Designing a minibinder against an Aha1-like domain

Target sequence: MTAEITKNPTGYNATFNRYFEHSPEQVWAMLTDNRKIHRWFSGLQMEEEGELGHLSLEMGHGQKKEFPITEYKKGEVLAFEWGDDHVHFELAPEGQGTRVKMVETLPDITGQTPKDVAGWHVALDIMEAILDGHGIERTSEWERWYPEYKRLFESMGVDFA

Starting binder sequence: MKLTKEERKQLSGFLYLAGKDVTAEELEKMSKEEVVKIFEEYENKLDFFFGSDEAEKLIEKLR

The target is a Planococcaceae protein containing an Activator of Hsp90 ATPase homologue 1/2-like C-terminal domain, and the binder has 63 residues. The target site mixes nonpolar residues (Phe41, Leu57, Met59, Phe67, Trp82, Trp120, Trp142) with polar and charged ones (His61, Lys65, Asp85, Asp108, Lys115, Asp116, Arg138).

All structures and binding outcomes here are predicted, not measured. Each round makes one or more swaps in the parent, the best design so far. The first parent is the starting binder, which cannot be placed reliably on the target.

Q: Might the F49L variant be expected to bind the target more poorly?

A: Yes, poorer binding is expected. Leucine replaces an aromatic ring in a binder loop, but neither version has a dependable pose, so contacts cannot explain the decline. The parent stays.

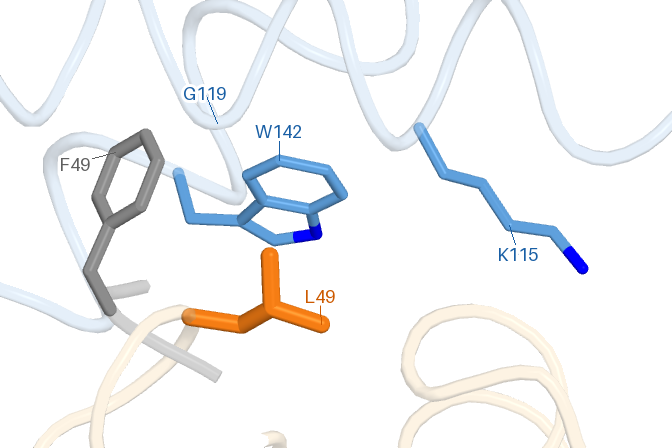
F49L near target Lys115, Gly119 and Trp142, with the old binder laid onto the new pose, the old side chain gray, the new one orange and target residues blue. Here and below, any dashes link polar atoms that lie close in one sampled model; the description keeps to bonds found in a majority of the models.

Q: How does D47I change affinity for the target?

A: It is predicted to lower it, and the swap is dropped. The same loop trades a negative charge for a branched hydrocarbon. Placement is uncertain before and after, leaving the cause open.

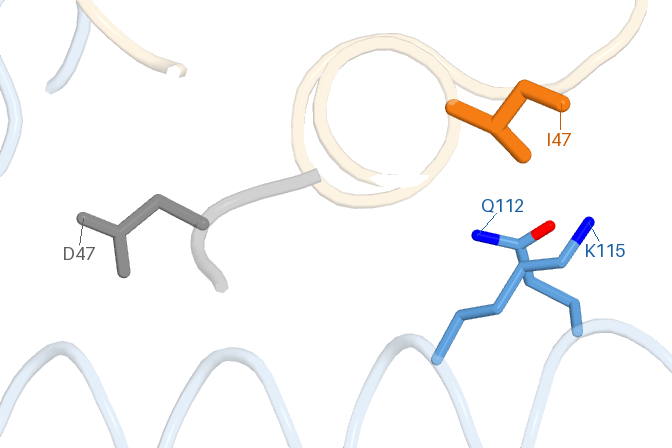
D47I near target Gln112 and Lys115, with the old binder laid onto the new pose.

Q: If we introduce L46I, should we expect the binder to improve?

A: No, expect no meaningful change. This loop side chain keeps its size and nonpolar character, and the binder still has no clear position. The parent keeps Leu46.

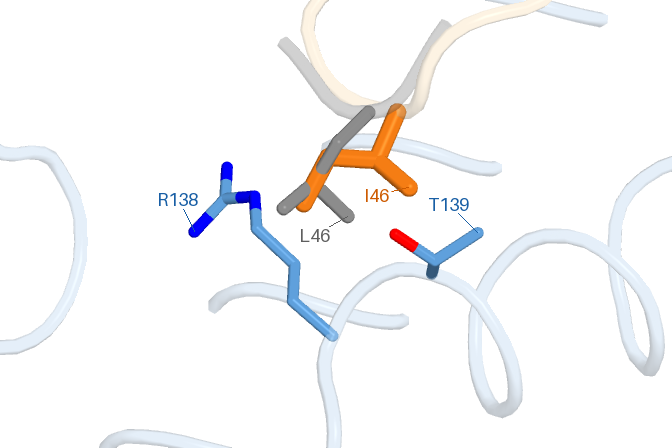
L46I with target Arg138 and Thr139.

Q: Does D21H rate as positive, negative or null for affinity?

A: Negative, by prediction, so Asp21 stays. In another binder loop, a small acid gives way to a larger, mostly neutral ring. There are no trustworthy contacts to show why that matters.

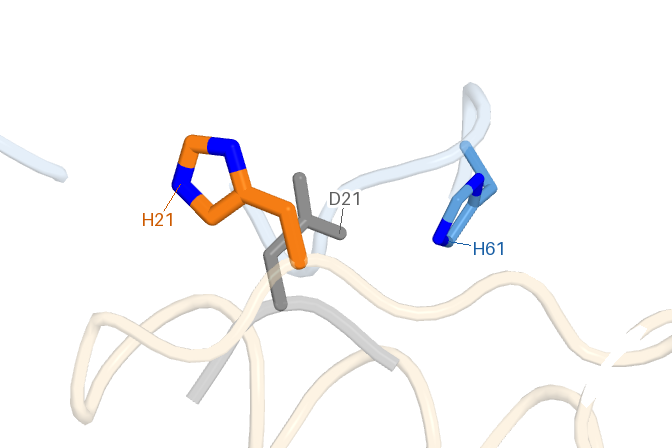
D21H with target His61.

Q: How is the thermodynamic favourability of binding affected by F49V?

A: It is computed to be about the same, and the parent stands. Valine is smaller than leucine yet avoids its penalty, suggesting that lost bulk alone does not govern this position. The pose remains unresolved.

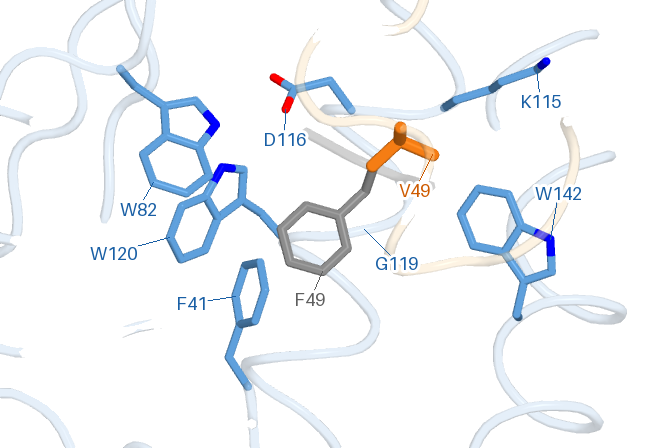
F49V with target Phe41, Trp82, Gly119 and Trp120.

Q: Might the F48Q variant be expected to bind more poorly?

A: No, it is predicted to bind better, and it becomes the parent. With Phe48 the binder has no settled position. Now it has one, in which Gln48 in the loop rests against target Arg138, Thr139 and Trp142 and hydrogen-bonds to Thr139. An amide may suit this partly polar patch because it offers hydrogen bonds that a phenyl ring cannot.

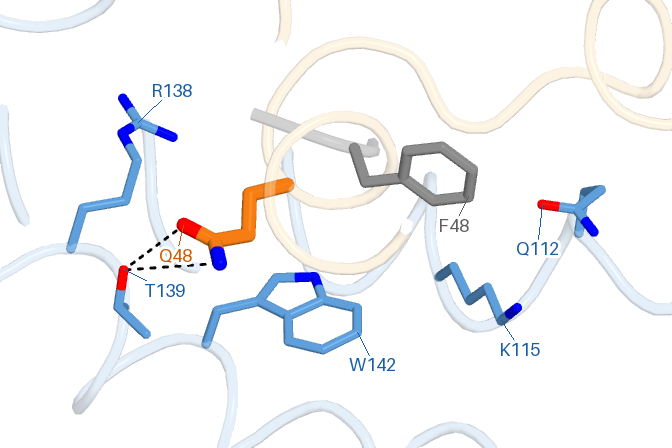
F48Q with target Arg138, Thr139 and Trp142.

Q: How does G13W/Q48N/F49H change affinity for the target?

A: Predicted affinity falls sharply, and all three swaps are discarded. In the parent, Gly13 in the first helix grazes target Met59 and Gln63, Gln48 bonds to target Thr139, and Phe49 lies against target Phe41 and Arg138. The variant cannot be placed reliably. Added bulk at 13, a shorter amide at 48 or a more polar ring at 49 could each be responsible.

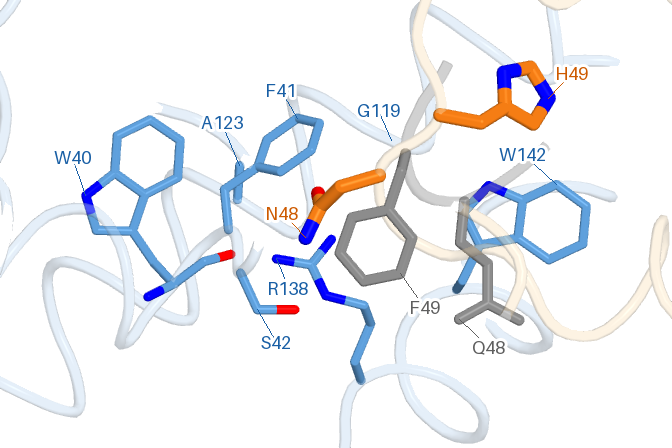
Q48N/F49H near target Phe41, Arg138 and Trp142, with the variant laid onto the parent's pose.

Q: If we introduce F50S, should we expect an improvement?

A: No, expect a decline. The parent's loop residue Phe50 nestles among target Leu57, Lys65, Phe67 and Trp82, whereas the serine variant has no dependable pose. A small hydroxyl side chain presumably cannot cover this largely nonpolar surface. Phe50 is kept.

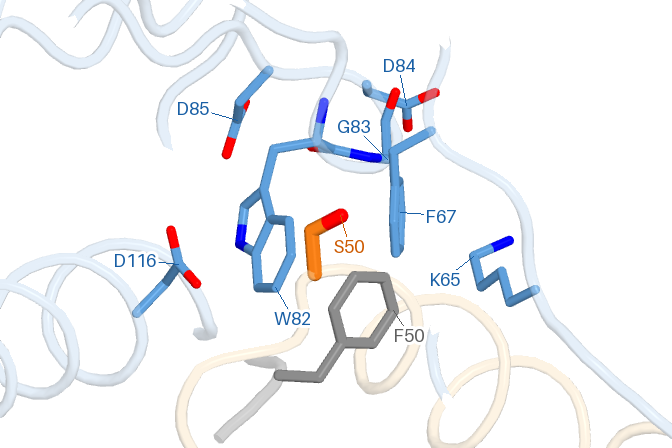
F50S near target Lys65, Phe67 and Trp82, with the variant laid onto the parent's pose.

Q: With Gln48 in place, does F49L rate as positive, negative or null for affinity?

A: Strongly negative in the prediction, so it is again rejected. Binder Phe49 contacts target Phe41 and Arg138, and with leucine the whole placement becomes uncertain. Leucine is also nonpolar, so the trouble may lie in its shape or its effect on the loop.

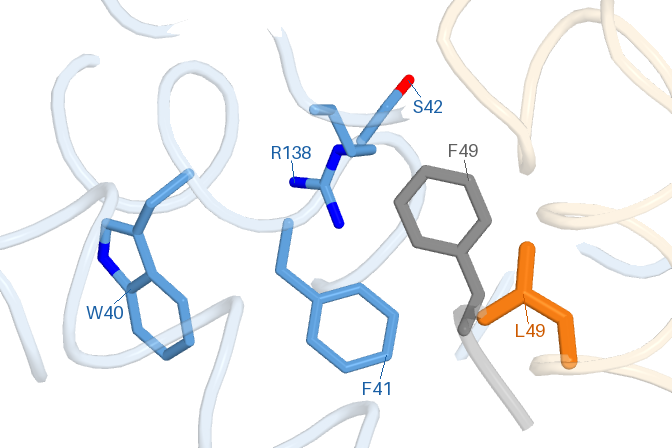
F49L with target Trp40, Phe41, Ser42 and Arg138.

Q: How does F50Q affect the thermodynamic favourability of binding?

A: It is predicted to go down, and the parent is unchanged. Glutamine is longer than serine, but it too leaves the binder without a clear pose. Both polar replacements fall short, which suggests that target Leu57, Phe67 and Trp82 favor a sizeable nonpolar partner.

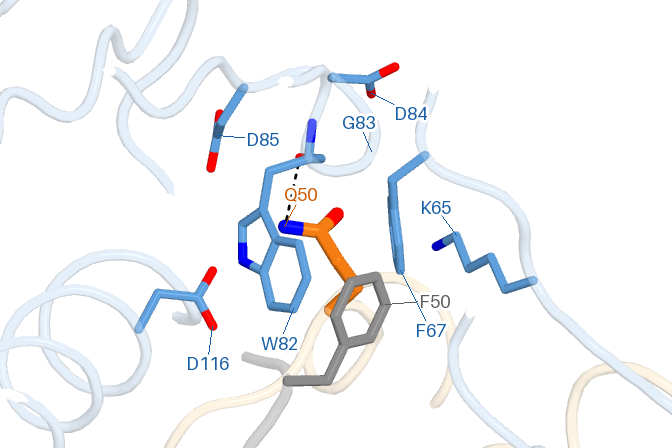
F50Q with target Lys65, Phe67 and Trp82.

Q: Might the D53W variant be expected to bind more poorly?

A: Yes, weaker binding is expected, and the swap is set aside. Asp53, in the binder's fourth helix, touches target Thr110 and hydrogen-bonds to it. With tryptophan no reliable pose emerges, perhaps because a bulky ring fits this polar area badly.

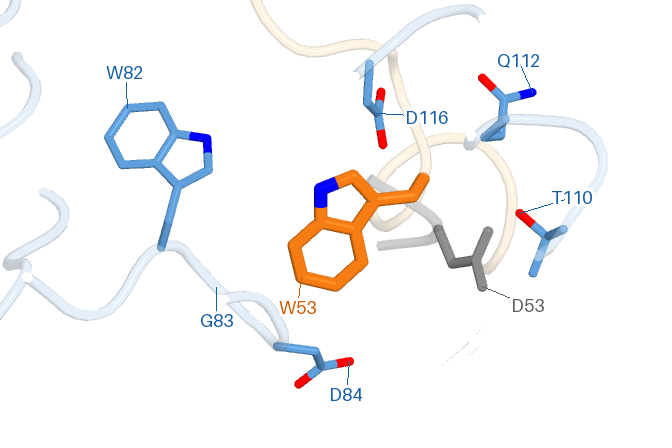
D53W with target Asp84, Thr110, Gln112 and Asp116.

Q: How does V22N change affinity for the target?

A: It lowers predicted affinity greatly, so Val22 stays. This binder loop residue only brushes target His61, yet asparagine leaves the placement in doubt. So slight a contact does not explain the loss, though valine may help shape the binder's own loop.

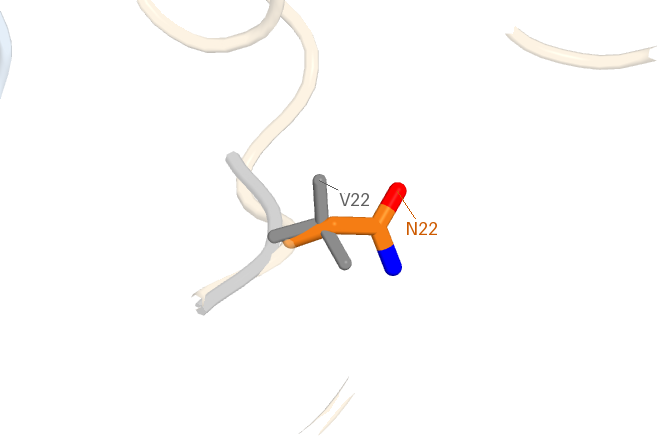
V22N, with the variant laid onto the parent's pose and no target residue close enough to draw.

Q: If we introduce F49P, should we expect the binder to improve?

A: Yes, a large improvement is expected, and this is the new parent. Where Phe49 meets target Phe41 and Arg138, Pro49 fits against Phe41, Gly119 and Trp120, and its backbone hydrogen-bonds to target Trp82.

The pose shifts as well. Binder Leu17 reaches target Met59, while binder Glu43 and Asn44 gain hydrogen bonds to target Gln112 and Lys115, respectively. Binder Asp47 loses its packing and salt bridge with target Lys115, and Gln48 its bond to target Thr139. Since neither leucine nor valine helps in earlier rounds, the benefit plausibly comes from proline's compact ring holding the loop in a suitable shape.

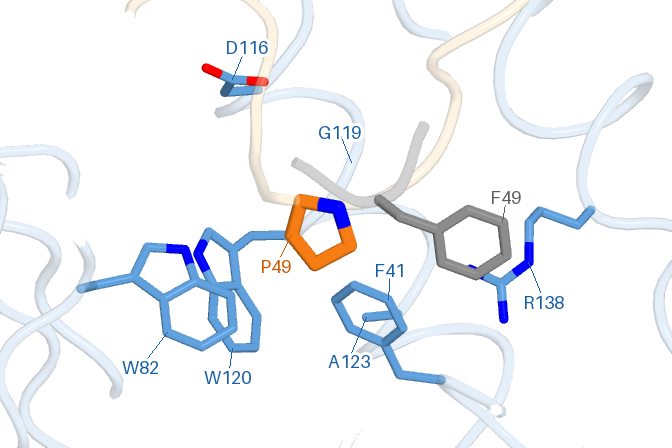
F49P with target Phe41, Trp82, Gly119, Trp120 and Arg138.

Q: Does D53K rate as positive, negative or null for affinity?

A: Positive, as modelled, and Lys53 is carried forward. In the shifted pose, binder Asp53 hydrogen-bonds to target Thr110 and Thr113 but sits near the like charges of target Asp85 and Asp116. Lysine instead forms salt bridges with target Asp85 and Asp108, bonds to the Asp108 backbone and leans on Thr110. Its own backbone keeps a hydrogen bond to Asp116. Turning repulsion into attraction is the likely gain, one that tryptophan cannot offer.

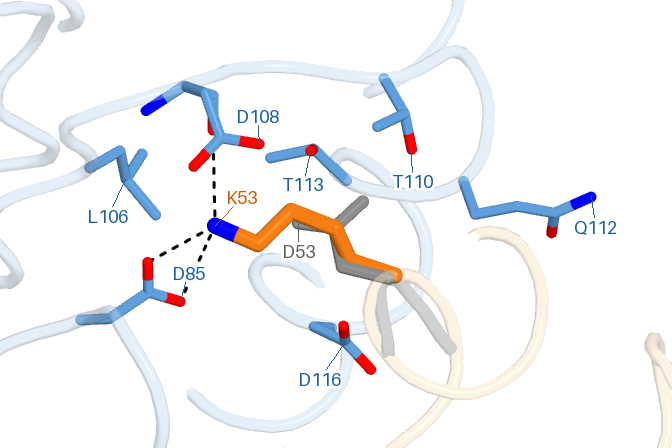
D53K with target Asp85, Asp108, Thr110 and Asp116.

Q: How is the thermodynamic favourability of binding affected by Q10E/F14H/V22I?

A: It is computed to go up, and all three swaps join the parent. In the first helix, Gln10 only skims target Gln63, whereas Glu10 forms a salt bridge with target Lys65. Phe14's packing against target Met59 gives way to light contacts from His14 to Met59 and Gln112. Ile22, branched and nonpolar like valine, still just reaches target His61.

Elsewhere, binder Lys53 and Glu56 gain contacts with target Gln112 and Gly111, respectively. Binder Glu43 loses a salt bridge to target Lys115, and Ser52 loses contacts with target Lys115 and Asp116. The new charge pair is a plausible contributor, but no swap is tested alone.

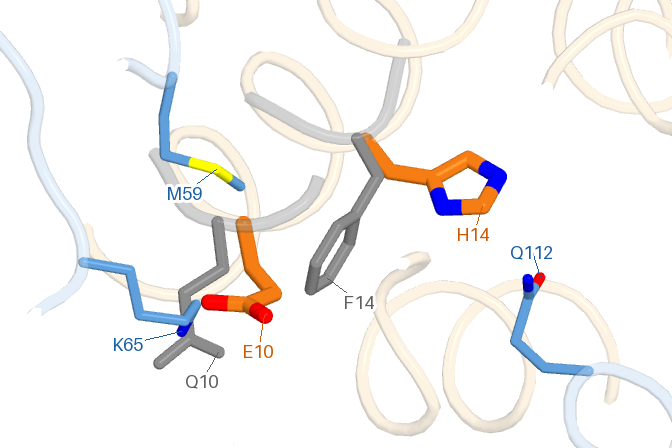
Q10E/F14H with target Met59, Lys65 and Gln112.

Q: Might the Q48W variant be expected to bind more poorly?

A: Yes, poorer binding is predicted, so Gln48 remains. Both side chains lie against target Phe41 and Arg138, and the differences appear elsewhere. Binder Asn44 and Asp47 lose their packing with target Trp142 and Arg138, and Glu56 loses its bond to the backbone of target Gly111. Closer contact between His14 and target Met59, and a salt bridge from Lys57 to target Asp84, apparently do not compensate. Taken with the starting Phe48, this suggests that large aromatics at 48 disturb the loop's fit.

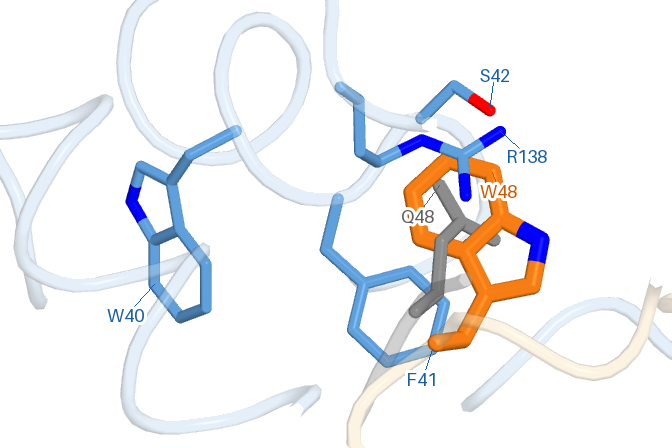
Q48W with target Trp40, Phe41, Ser42 and Arg138.

Q: How does L46F change affinity for the target?

A: It is expected to lower it, and the parent keeps Leu46. Leucine makes only glancing contact with target Trp142, and phenylalanine adds an equally faint one with target Lys115. Binder His14 and Ser52 gain contacts, but Glu10 loses its salt bridge to target Lys65, and binder Lys9 and Tyr16 lose their packing with target Gln63 and Glu58. The larger ring may alter how the first helix sits.

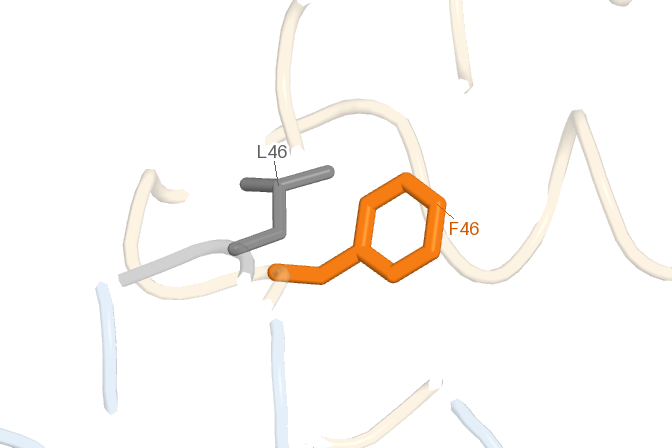
L46F, with no target residue close enough to draw.

Q: If we introduce D21P, should we expect the binder to improve?

A: No, expect a steep decline, and the swap is dropped. Binder Asp21 hydrogen-bonds to target His61, which proline hardly contacts, and binder Asn44 also comes away from target Trp142. Proline's side chain cannot accept a hydrogen bond, and its rigidity may distort this loop. The earlier decline with histidine also fits a preference for aspartate here.

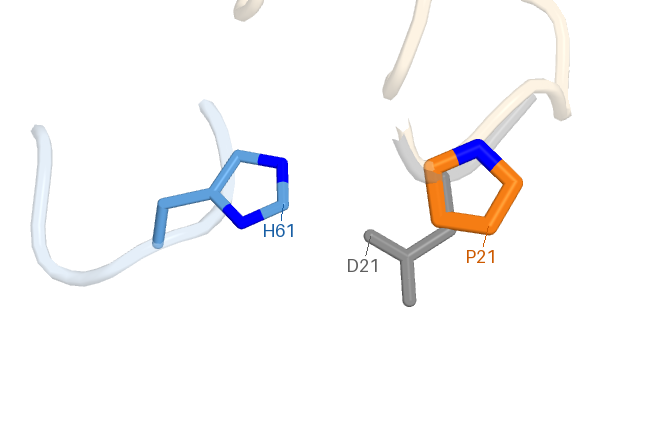
D21P with target His61.

The best design overall carries Q10E/F14H/V22I/F48Q/F49P/D53K. It is predicted to bind far better than the starting binder, with a confidently modelled interface.

Final binder sequence: MKLTKEERKELSGHLYLAGKDITAEELEKMSKEEVVKIFEEYENKLDQPFGSKEAEKLIEKLR

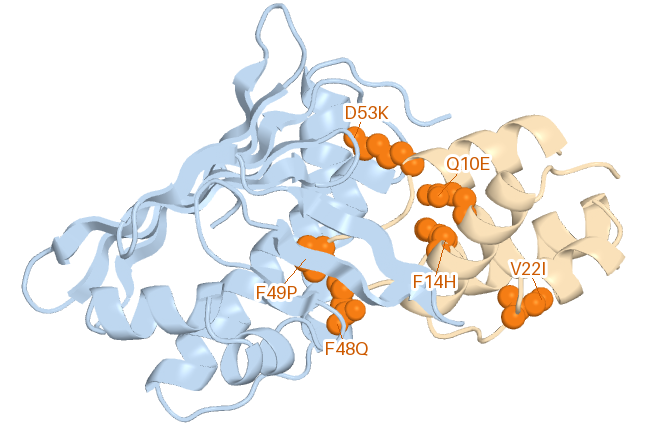
The final complex, with the target pale blue, the binder pale orange and side chains that differ from the start shown as orange spheres.

Q: What does this target want from a binder?

A: The predictions favor an interface centred on the binder loop around positions 47 to 50. Proline at 49 fits against target Phe41, Gly119 and Trp120, and phenylalanine at 50 covers the patch formed by target Phe41, Leu57, Phe67 and Trp82. Beside them, polar residues are preferred: glutamine at 48, next to target Phe41 and Arg138, and aspartate at 47, which ends up hydrogen-bonded to target Thr139.

Around that centre, the models favor complementary charges and hydrogen bonds. Binder Lys53 and Lys57 pair with target Asp85 and Asp108, binder Glu10 with target Lys65, and binder Asp21 with target His61. Binder Tyr16 and Leu17 lie along the target strand from Leu57 to Gly60, though they, like Lys57, are never varied.

The predictions argue against large aromatics at 46, 48 and 53, isoleucine at 47, leucine at 49, polar side chains at 50, and histidine or proline at 21. They also favor keeping position 22 branched and nonpolar, and avoiding a negative charge at 53, where the binder faces the target's aspartates.